# Editing a minibinder against a Glycomyces NAD(P)H dehydrogenase

The target is NAD(P)H dehydrogenase (quinone) from Glycomyces, possibly a single domain of it. The site spans loops and helices that mix glycine-rich stretches, hydrophobic side chains and charged groups.

Target sequence: MIGITGATGGVGSGTVRHLLAAGRDDVAALARRPEAVPPAPGLEARRADYDDPASLEAAMRGLDTLVVVSSDGLAETMVRHHRNVLAAADAAGVGRIVYTGILDADPATGFYYAPGHRATEALLQDRPHCVARTSVFADFFADTWLEEAQRTGELALPLGGAGMSLIARDDVSRALAALVLAGTEGVVELTGPVDATGEAIAAAASRATGTAVRYTPVEDADYRARLKADGEPDWLIEAYASMFTSVREGRFASAPGEVEALTGTPPMTFAQYLAAR

Starting 92-residue minibinder: MSWAEMTEEEQIDYIVRSFMEYMRERLAGEPDTPEVREDLEALEEAAYLMFRSNPYMSPGLRRLRLRLRRSGSSELSERLLAEAEEIVYGGF

The two are predicted to dock like this:
Amino acid sequence: MIGITGATGGVGSGTVRHLLAAGRDDVAALARRPEAVPPAPGLEARRADYDDPASLEAAMRGLDTLVVVSSDGLAETMVRHHRNVLAAADAAGVGRIVYTGILDADPATGFYYAPGHRATEALLQDRPHCVARTSVFADFFADTWLEEAQRTGELALPLGGAGMSLIARDDVSRALAALVLAGTEGVVELTGPVDATGEAIAAAASRATGTAVRYTPVEDADYRARLKADGEPDWLIEAYASMFTSVREGRFASAPGEVEALTGTPPMTFAQYLAAR
Amino acid sequence: MSWAEMTEEEQIDYIVRSFMEYMRERLAGEPDTPEVREDLEALEEAAYLMFRSNPYMSPGLRRLRLRLRRSGSSELSERLLAEAEEIVYGGF
């Protein structure tokens, strides 16, 4: 039986969908509110609250494989949730873990989430596992920054001249289902097919809408000041700004073609993602 | 309809409806005023993004926060934001 954490989130729900579409009838959707999970033949919704260890262990009973979709929010909360999930998986006798990591797991990075992802990867080393290190999601990027840029005509971000191997969330979910079905172990990189610079992103956005969007590189300090003026909490300012520092350092540019290698179908380019959006 | 038969958009719509039912229950003492309806509409628009954009941040929460600040903070708006944050960071 295959369990999926974060099953009401985009990656989790997509992974469930791809497993059911592949003909699996032994899928468990783990969610804090199981009633929010759409019903399906071969799908069981199980209550799992990251801060209720007994609920986690109960939800993981009978699982051969658990897909751990990494949580978000405060980095300390993320690490606590991952520890609780992995401890419950051990107690329930789960045979293998597939974990959604992050492309930038470098020890020298200042990326806000990298220490928590590295800590989680370290916890996985004593059991059968796969770490799927993901690039920045195309959906997340478009929803967070591109819609405003389309209104203003300007993508004003601290990307410098660096590229991001943006990946559609559904391509992540599709690859995760393939990893589960293949029994893949070790580290894989789930990325778009190419890295895209701020200029390439703005050009793709311009073609997709017919509205001109121009990339304007801004300084890190000016970007941080803008977020502060918008009323964003300090931890979120650090998460966003440190991600763009990681981008400028080239840490989100890798594009090794592993989604295509795993699934037989190439991931969408960012331009293709926007056209399908 | 089965989850396997749903498109991604249909799955997200299902989850958003469940979330909005939950949020309306949390606000069941509020009068049906234009302000309440406007805030719930803002939340529903944001909720689609809340459930698309894992695992890093909740673009829906950011959009909701910015919109509520533009219209001026109210006690209801701040309560809506706090409830939405609890669900997103606590897992729905």

All structures and binding outcomes here are computed, with none measured experimentally. Each variant edits the binder and is compared with the baseline, the best design so far.

## Variant 1: alanine in place of Gly91

How does this edit affect the bound state?

Prediction: It is essentially unaltered. Either loop residue only grazes the target, and contacts elsewhere are both gained and lost. The baseline stays.

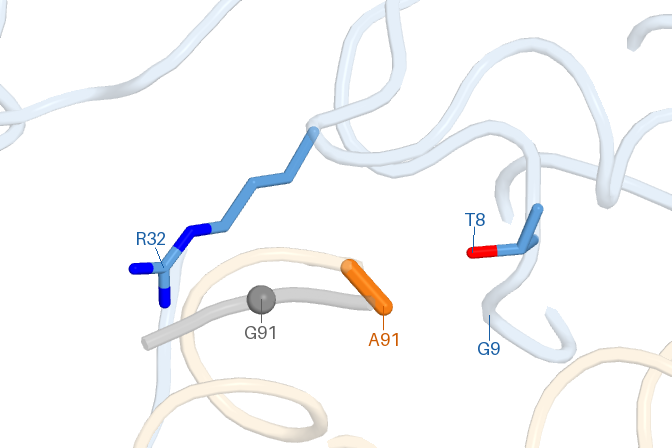
Alanine (orange) in place of Gly91 (gray), with target Thr8, Gly9 and Arg32 (blue). Dashes in these pictures mark polar contacts in a single prediction; the text goes by what most predictions agree on, which may be fewer bonds.

## Variant 2: tyrosine in place of Trp3, glutamate in place of Tyr22

Is predicted binding worse or better with this pair?

Prediction: Neither; about unchanged. Tyrosine covers much the same patch as tryptophan, including target Val16, Pro38 and Leu43. Glutamate adds a salt bridge to target Arg33, without evident net benefit. Neither edit is kept.

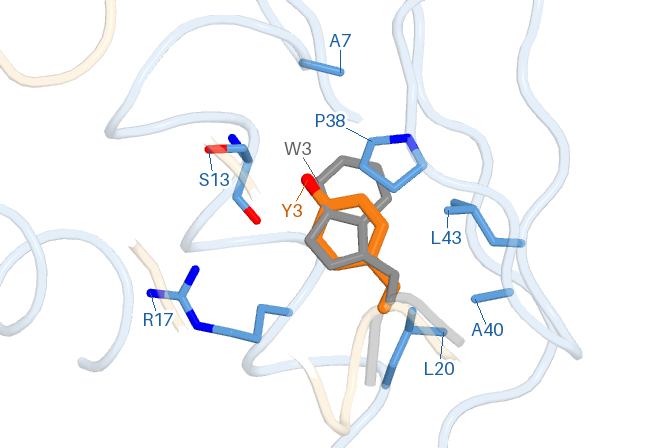
Tyrosine in place of Trp3, with target Ser13, Pro38 and Leu43.

## Variant 3: arginine in place of Tyr14

Is this modelled as a stronger binder than the baseline, or a weaker one?

Prediction: Neither; it binds about equivalently. Arginine in the first helix retains target Pro38 but loses Ala36 and Pro39, suggesting those contacts are dispensable here. Tyrosine stays.

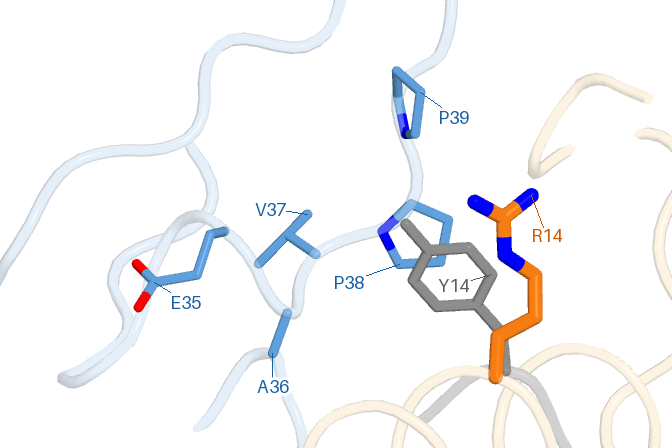
Arginine in place of Tyr14, with target Ala36, Pro38 and Pro39.

## Variant 4: tyrosine in place of Arg52, phenylalanine in place of Tyr89

What do these edits do to the bound state?

Prediction: They leave it much the same. Position 52 gives up a salt bridge to target Asp143 but escapes the like charge of target Arg277, possibly an even trade. Phenylalanine still lies against target Gly73 and adds Trp235. Neither is kept.

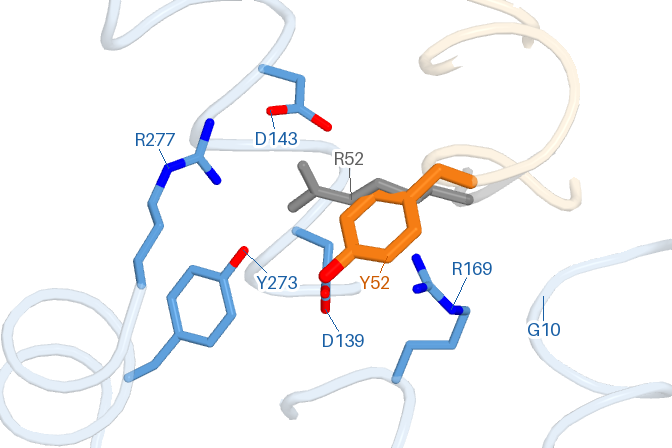
Tyrosine in place of Arg52, with target Asp143, Arg169 and Arg277.

## Variant 5: phenylalanine in place of Trp3, tyrosine in place of Asn54

Is binding expected to be worse or better?

Prediction: Far better. Phenylalanine retains most of tryptophan's patch. Where asparagine only skims the surface, tyrosine rests against target Gly6, Gly9 and Val69; glycines leave backbone exposed for a flat ring to cover. Neighbouring binder Pro55 gains packing and a backbone hydrogen bond to target Asp72. Better seating of this loop may explain the gain, although neither edit is tested alone. Both enter the baseline.

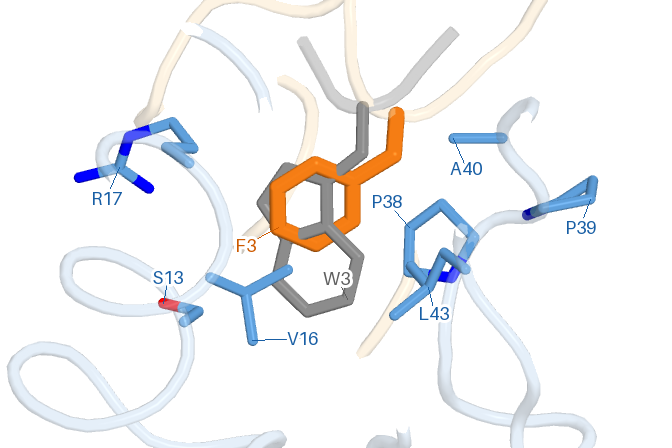
Phenylalanine in place of Trp3, with target Val16, Pro38 and Leu43.

## Variant 6: valine in place of Met1, glutamate in place of Arg62

Does this pair give a stronger predicted binder, or a weaker one?

Prediction: A much weaker one. Position 1 has little contact either way. In the third helix, glutamate turns a salt bridge with target Glu232 into a meeting of negative charges, the likelier cause. Both are discarded.

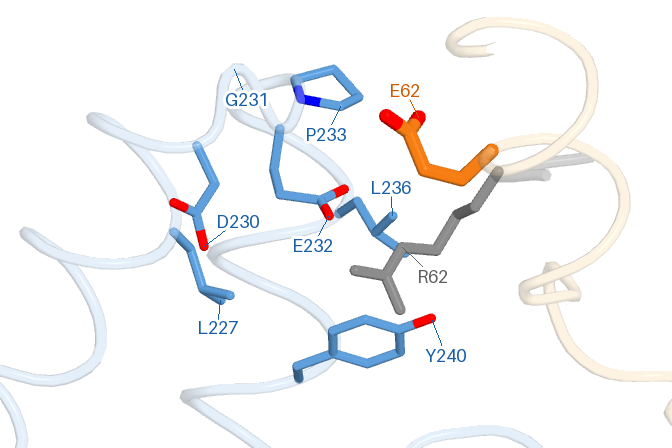
Glutamate in place of Arg62, with target Glu232, Leu236 and Tyr240.

## Variant 7: valine in place of Ile87

How would you characterise this edit's impact on the bound state?

Prediction: The bound state is stabilised. Both residues, in the fourth helix, merely brush target Arg32, so their own contacts do not explain it. Binder Glu86 gains a backbone hydrogen bond to that arginine, which may help. Valine is carried forward.

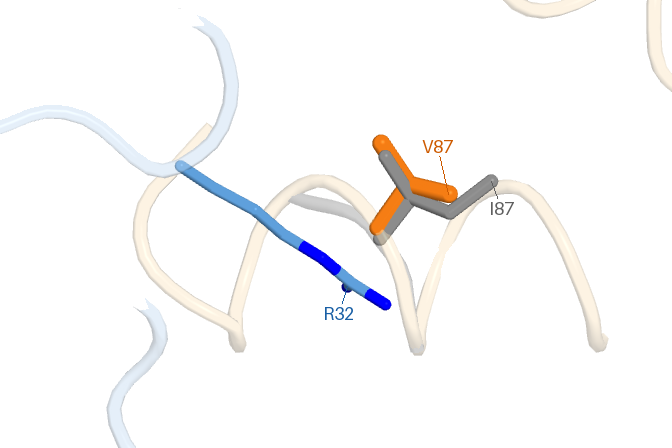
Valine in place of Ile87, with target Arg32.

## Variant 8: glutamate in place of Tyr22, histidine in place of Arg69

Is computed binding worse or better with these edits?

Prediction: Worse. Glutamate again pairs with target Arg33, but histidine loses arginine's hydrogen bond to the target's Asp230 backbone and its contact with Gly231. Since glutamate is tolerated in variant 2, histidine is the likelier, though unproven, cause. Neither is kept.

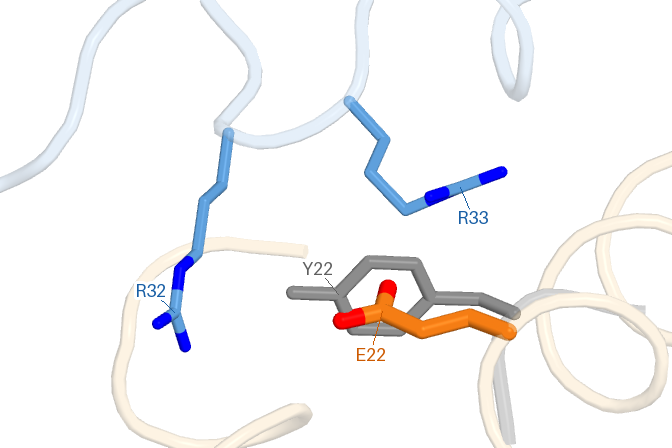
Glutamate in place of Tyr22, with target Arg32 and Arg33.

## Variant 9: methionine in place of both Tyr22 and Pro55

Would you expect a stronger binder than the baseline, or a weaker one?

Prediction: A far weaker one. In the baseline, tyrosine touches target Arg33, while proline nestles among target Val11, Val69, Ser70, Ser71 and Phe137. The variant cannot be placed reliably, so its contacts are unknown. The baseline stays.

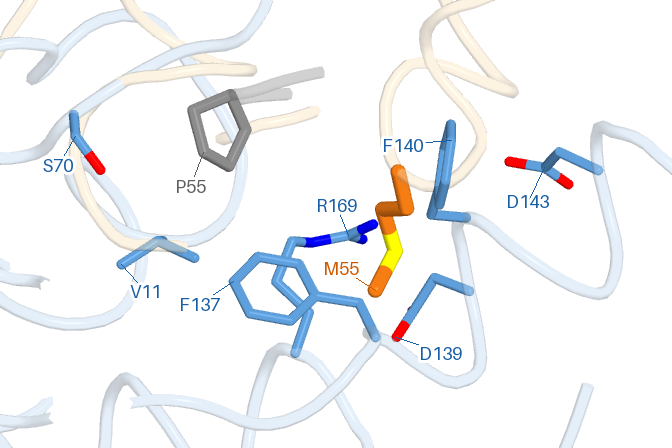
Methionine in place of Pro55, overlaid on the baseline pose, with target Val11, Ser70 and Phe137.

## Variant 10: phenylalanine in place of Pro55

How does the bound state respond?

Prediction: It is greatly destabilised. Phenylalanine retains only target Ser70 and Ser71, and the backbone hydrogen bond to target Asp72 disappears. Proline's compact, rigid ring probably shapes the loop to fit. Proline stays.

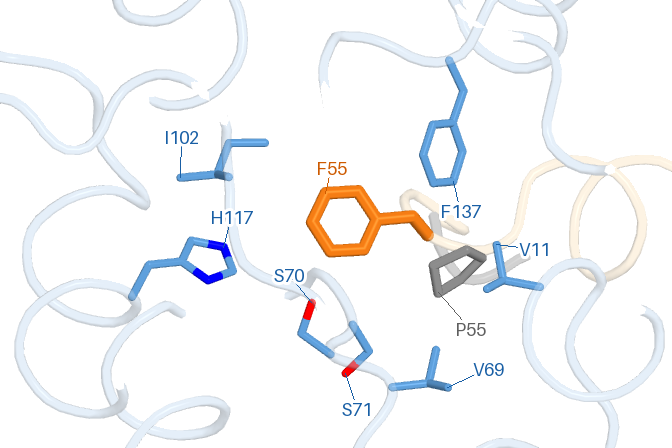
Phenylalanine in place of Pro55, with target Val69, Ser70 and Ser71.

## Variant 11: tryptophan in place of Arg65

Is modelled binding worse or better with tryptophan?

Prediction: Far worse. Arginine in the third helix pairs with target Glu232 and touches Pro233. No dependable bound arrangement emerges with tryptophan, perhaps because it is bulky and cannot supply that charge. Arginine stays.

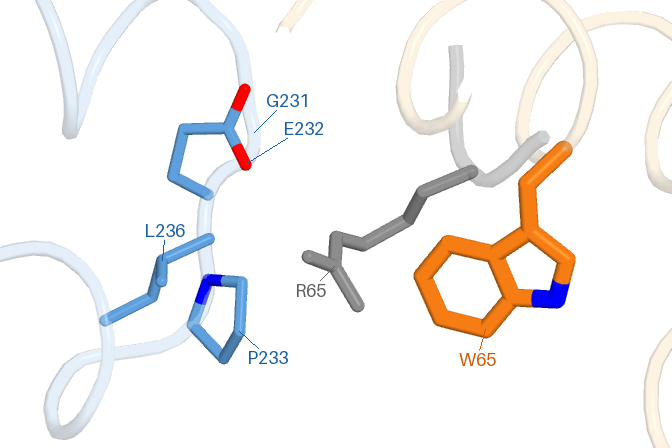
Tryptophan in place of Arg65, with target Glu232 and Pro233.

## Variant 12: phenylalanine in place of Pro55, proline in place of Gly91

Is this predicted to be a stronger binder, or a weaker one?

Prediction: A much weaker one, with no trustworthy placement. Both original residues make backbone hydrogen bonds, to target Asp72 and Arg32 respectively. Variant 10 suggests phenylalanine suffices for the loss, leaving the new proline's effect unknown. Both are discarded.

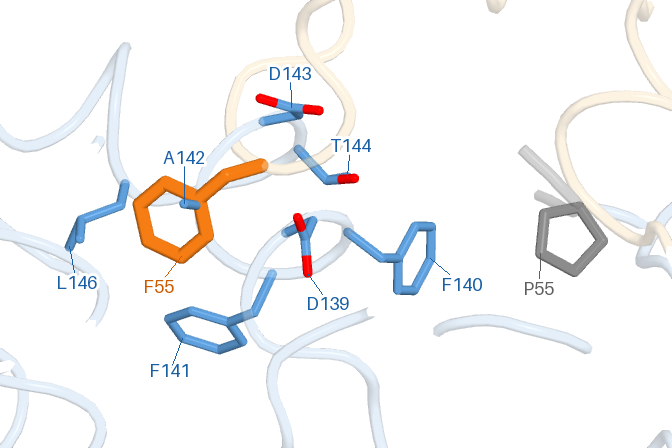
Phenylalanine in place of Pro55, overlaid on the baseline pose, with target Phe140 and Asp143.

## Variant 13: alanine in place of Ile15, leucine in place of Ser53

What is this pair's impact on the bound state?

Prediction: It is stabilised. Leucine in the second helix exchanges serine's hydrogen bond to target Asp143 for packing against target Asp139, Phe140 and Asp143. Alanine largely withdraws from target Thr8, which binder Phe51 now touches. Added hydrophobic burial may help, but the edits' contributions cannot be separated. Both join the baseline.

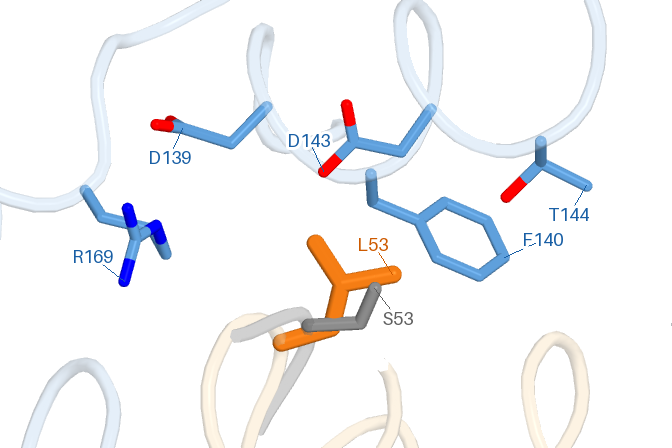
Leucine in place of Ser53, with target Asp139, Phe140 and Asp143.

## Variant 14: arginine in place of Leu40, alanine in place of Leu61

Do these edits make predicted binding worse or better?

Prediction: Far worse. Neither leucine steadily touches the target, and the variant's placement is uncertain, so contacts offer no explanation. The leucines, in the second and third helices, may support the binder's own fold. Both stay.

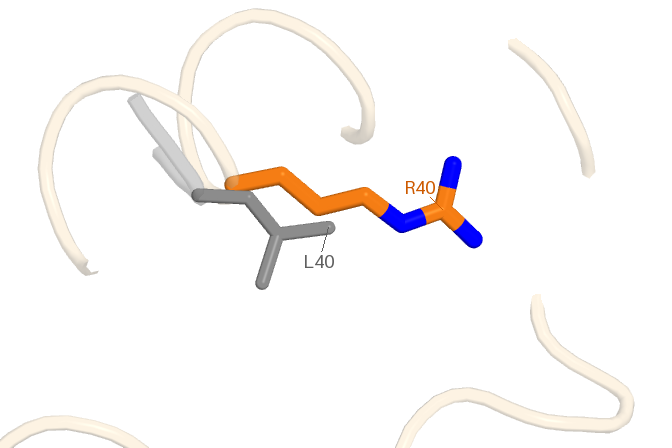
Arginine in place of Leu40, overlaid on the baseline pose, with no target residue near enough to draw.

## Variant 15: valine in place of Phe3

Does valine make a stronger modelled binder, or a weaker one?

Prediction: A far weaker one. Phenylalanine spans target Ser13, Val16, Arg17, Pro38 and Leu43, with a backbone hydrogen bond to Pro39. Valine only grazes target Leu20 and seems too short to fill the patch. Phenylalanine stays.

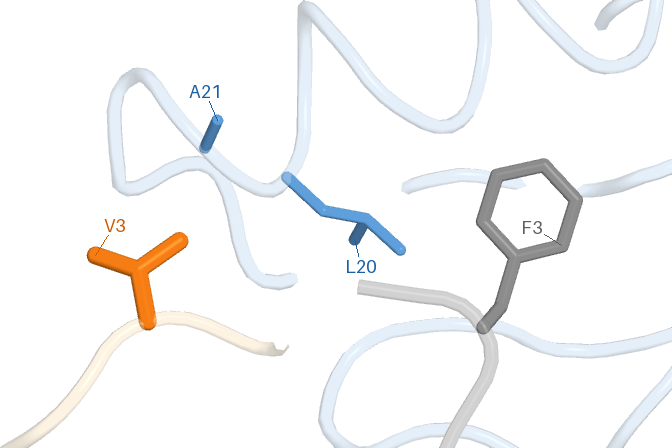
Valine in place of Phe3, with the baseline binder overlaid on the new pose beside target Leu20 and Ala21.

## Variant 16: glutamine in place of Ala15, leucine in place of Tyr89

How does the bound state fare?

Prediction: It is greatly destabilised. Glutamine gains hydrogen bonds to the target backbone at Thr8 and Ala36. Leucine, however, touches target Trp235 and forfeits tyrosine's packing and hydrogen bonds around target Asp72 and Gly73. That loss may dominate, though glutamine could also displace binder Phe51 from target Thr8. Neither is kept.

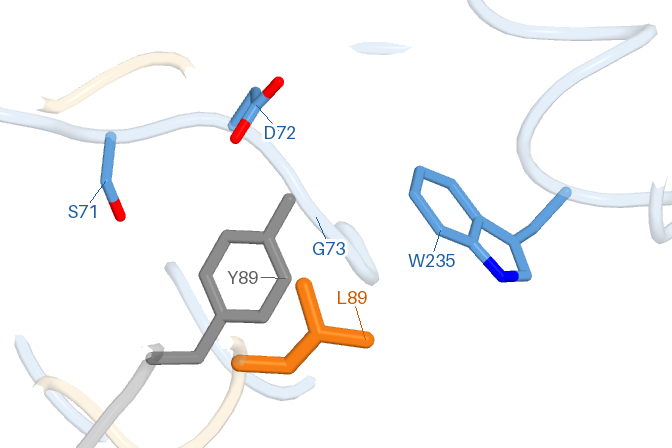
Leucine in place of Tyr89, with target Asp72, Gly73 and Trp235.

## Variant 17: methionine in place of Phe3, phenylalanine in place of Tyr89

Is predicted binding worse or better here?

Prediction: Far worse. Methionine loses target Arg17 and Leu43, while phenylalanine, lacking a hydroxyl, loses the hydrogen bonds to target Asp72 and Gly73. Variant 4 tolerates phenylalanine at 89, but its baseline lacks those bonds. Either edit could be responsible, and neither is kept.

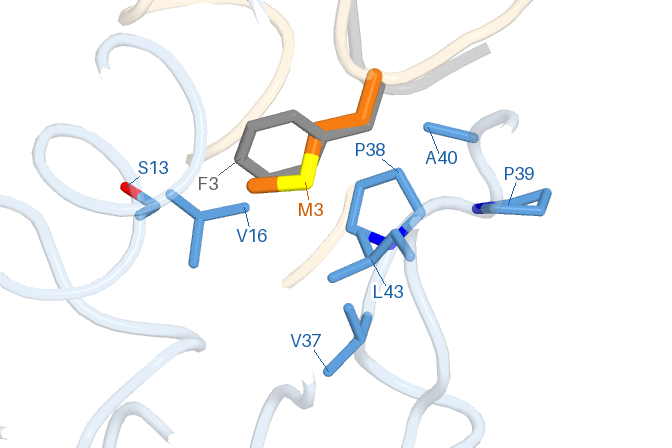
Methionine in place of Phe3, with target Ser13, Val16 and Pro38.

## The resulting design

The best design carries phenylalanine in place of Trp3, alanine in place of Ile15, leucine in place of Ser53, tyrosine in place of Asn54 and valine in place of Ile87. Its interface is confidently modelled, and it is predicted to bind far better than the start.

Final sequence: MSFAEMTEEEQIDYAVRSFMEYMRERLAGEPDTPEVREDLEALEEAAYLMFRLYPYMSPGLRRLRLRLRRSGSSELSERLLAEAEEVVYGGF

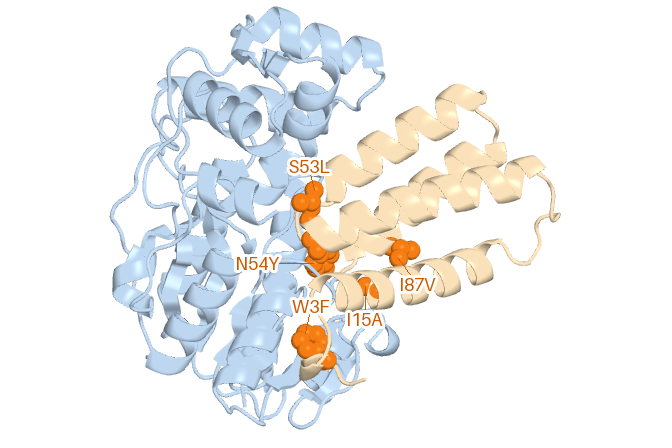
The final complex, with the target pale blue, the binder pale orange and side chains that differ from the start as orange spheres.

## What this target wants from a binder

The predictions favor an aromatic ring at binder position 3, against target Val16, Pro38 and Leu43. Centrally, they favor hydrophobic Leu53 beside target Phe140, aromatic Tyr54 over target Gly6 and Gly9, and compact Pro55 against target Val69 and Ser71. Of these three binder positions, only 55 is tested alone.

Arginines at binder positions 62, 65 and probably 69 suit the target's acidic loop from Asp230 to Glu232. Near the binder's end, the predictions favor valine at 87 and, less certainly, a tyrosine at 89 that hydrogen-bonds to target Asp72 and Gly73.

They argue against shrinking binder position 3, enlarging 55, removing the third helix's positive charges, or replacing Leu40 and Leu61 together. An added salt bridge or hydrogen bond is no assurance of better predicted binding, so weigh it against the contacts given up.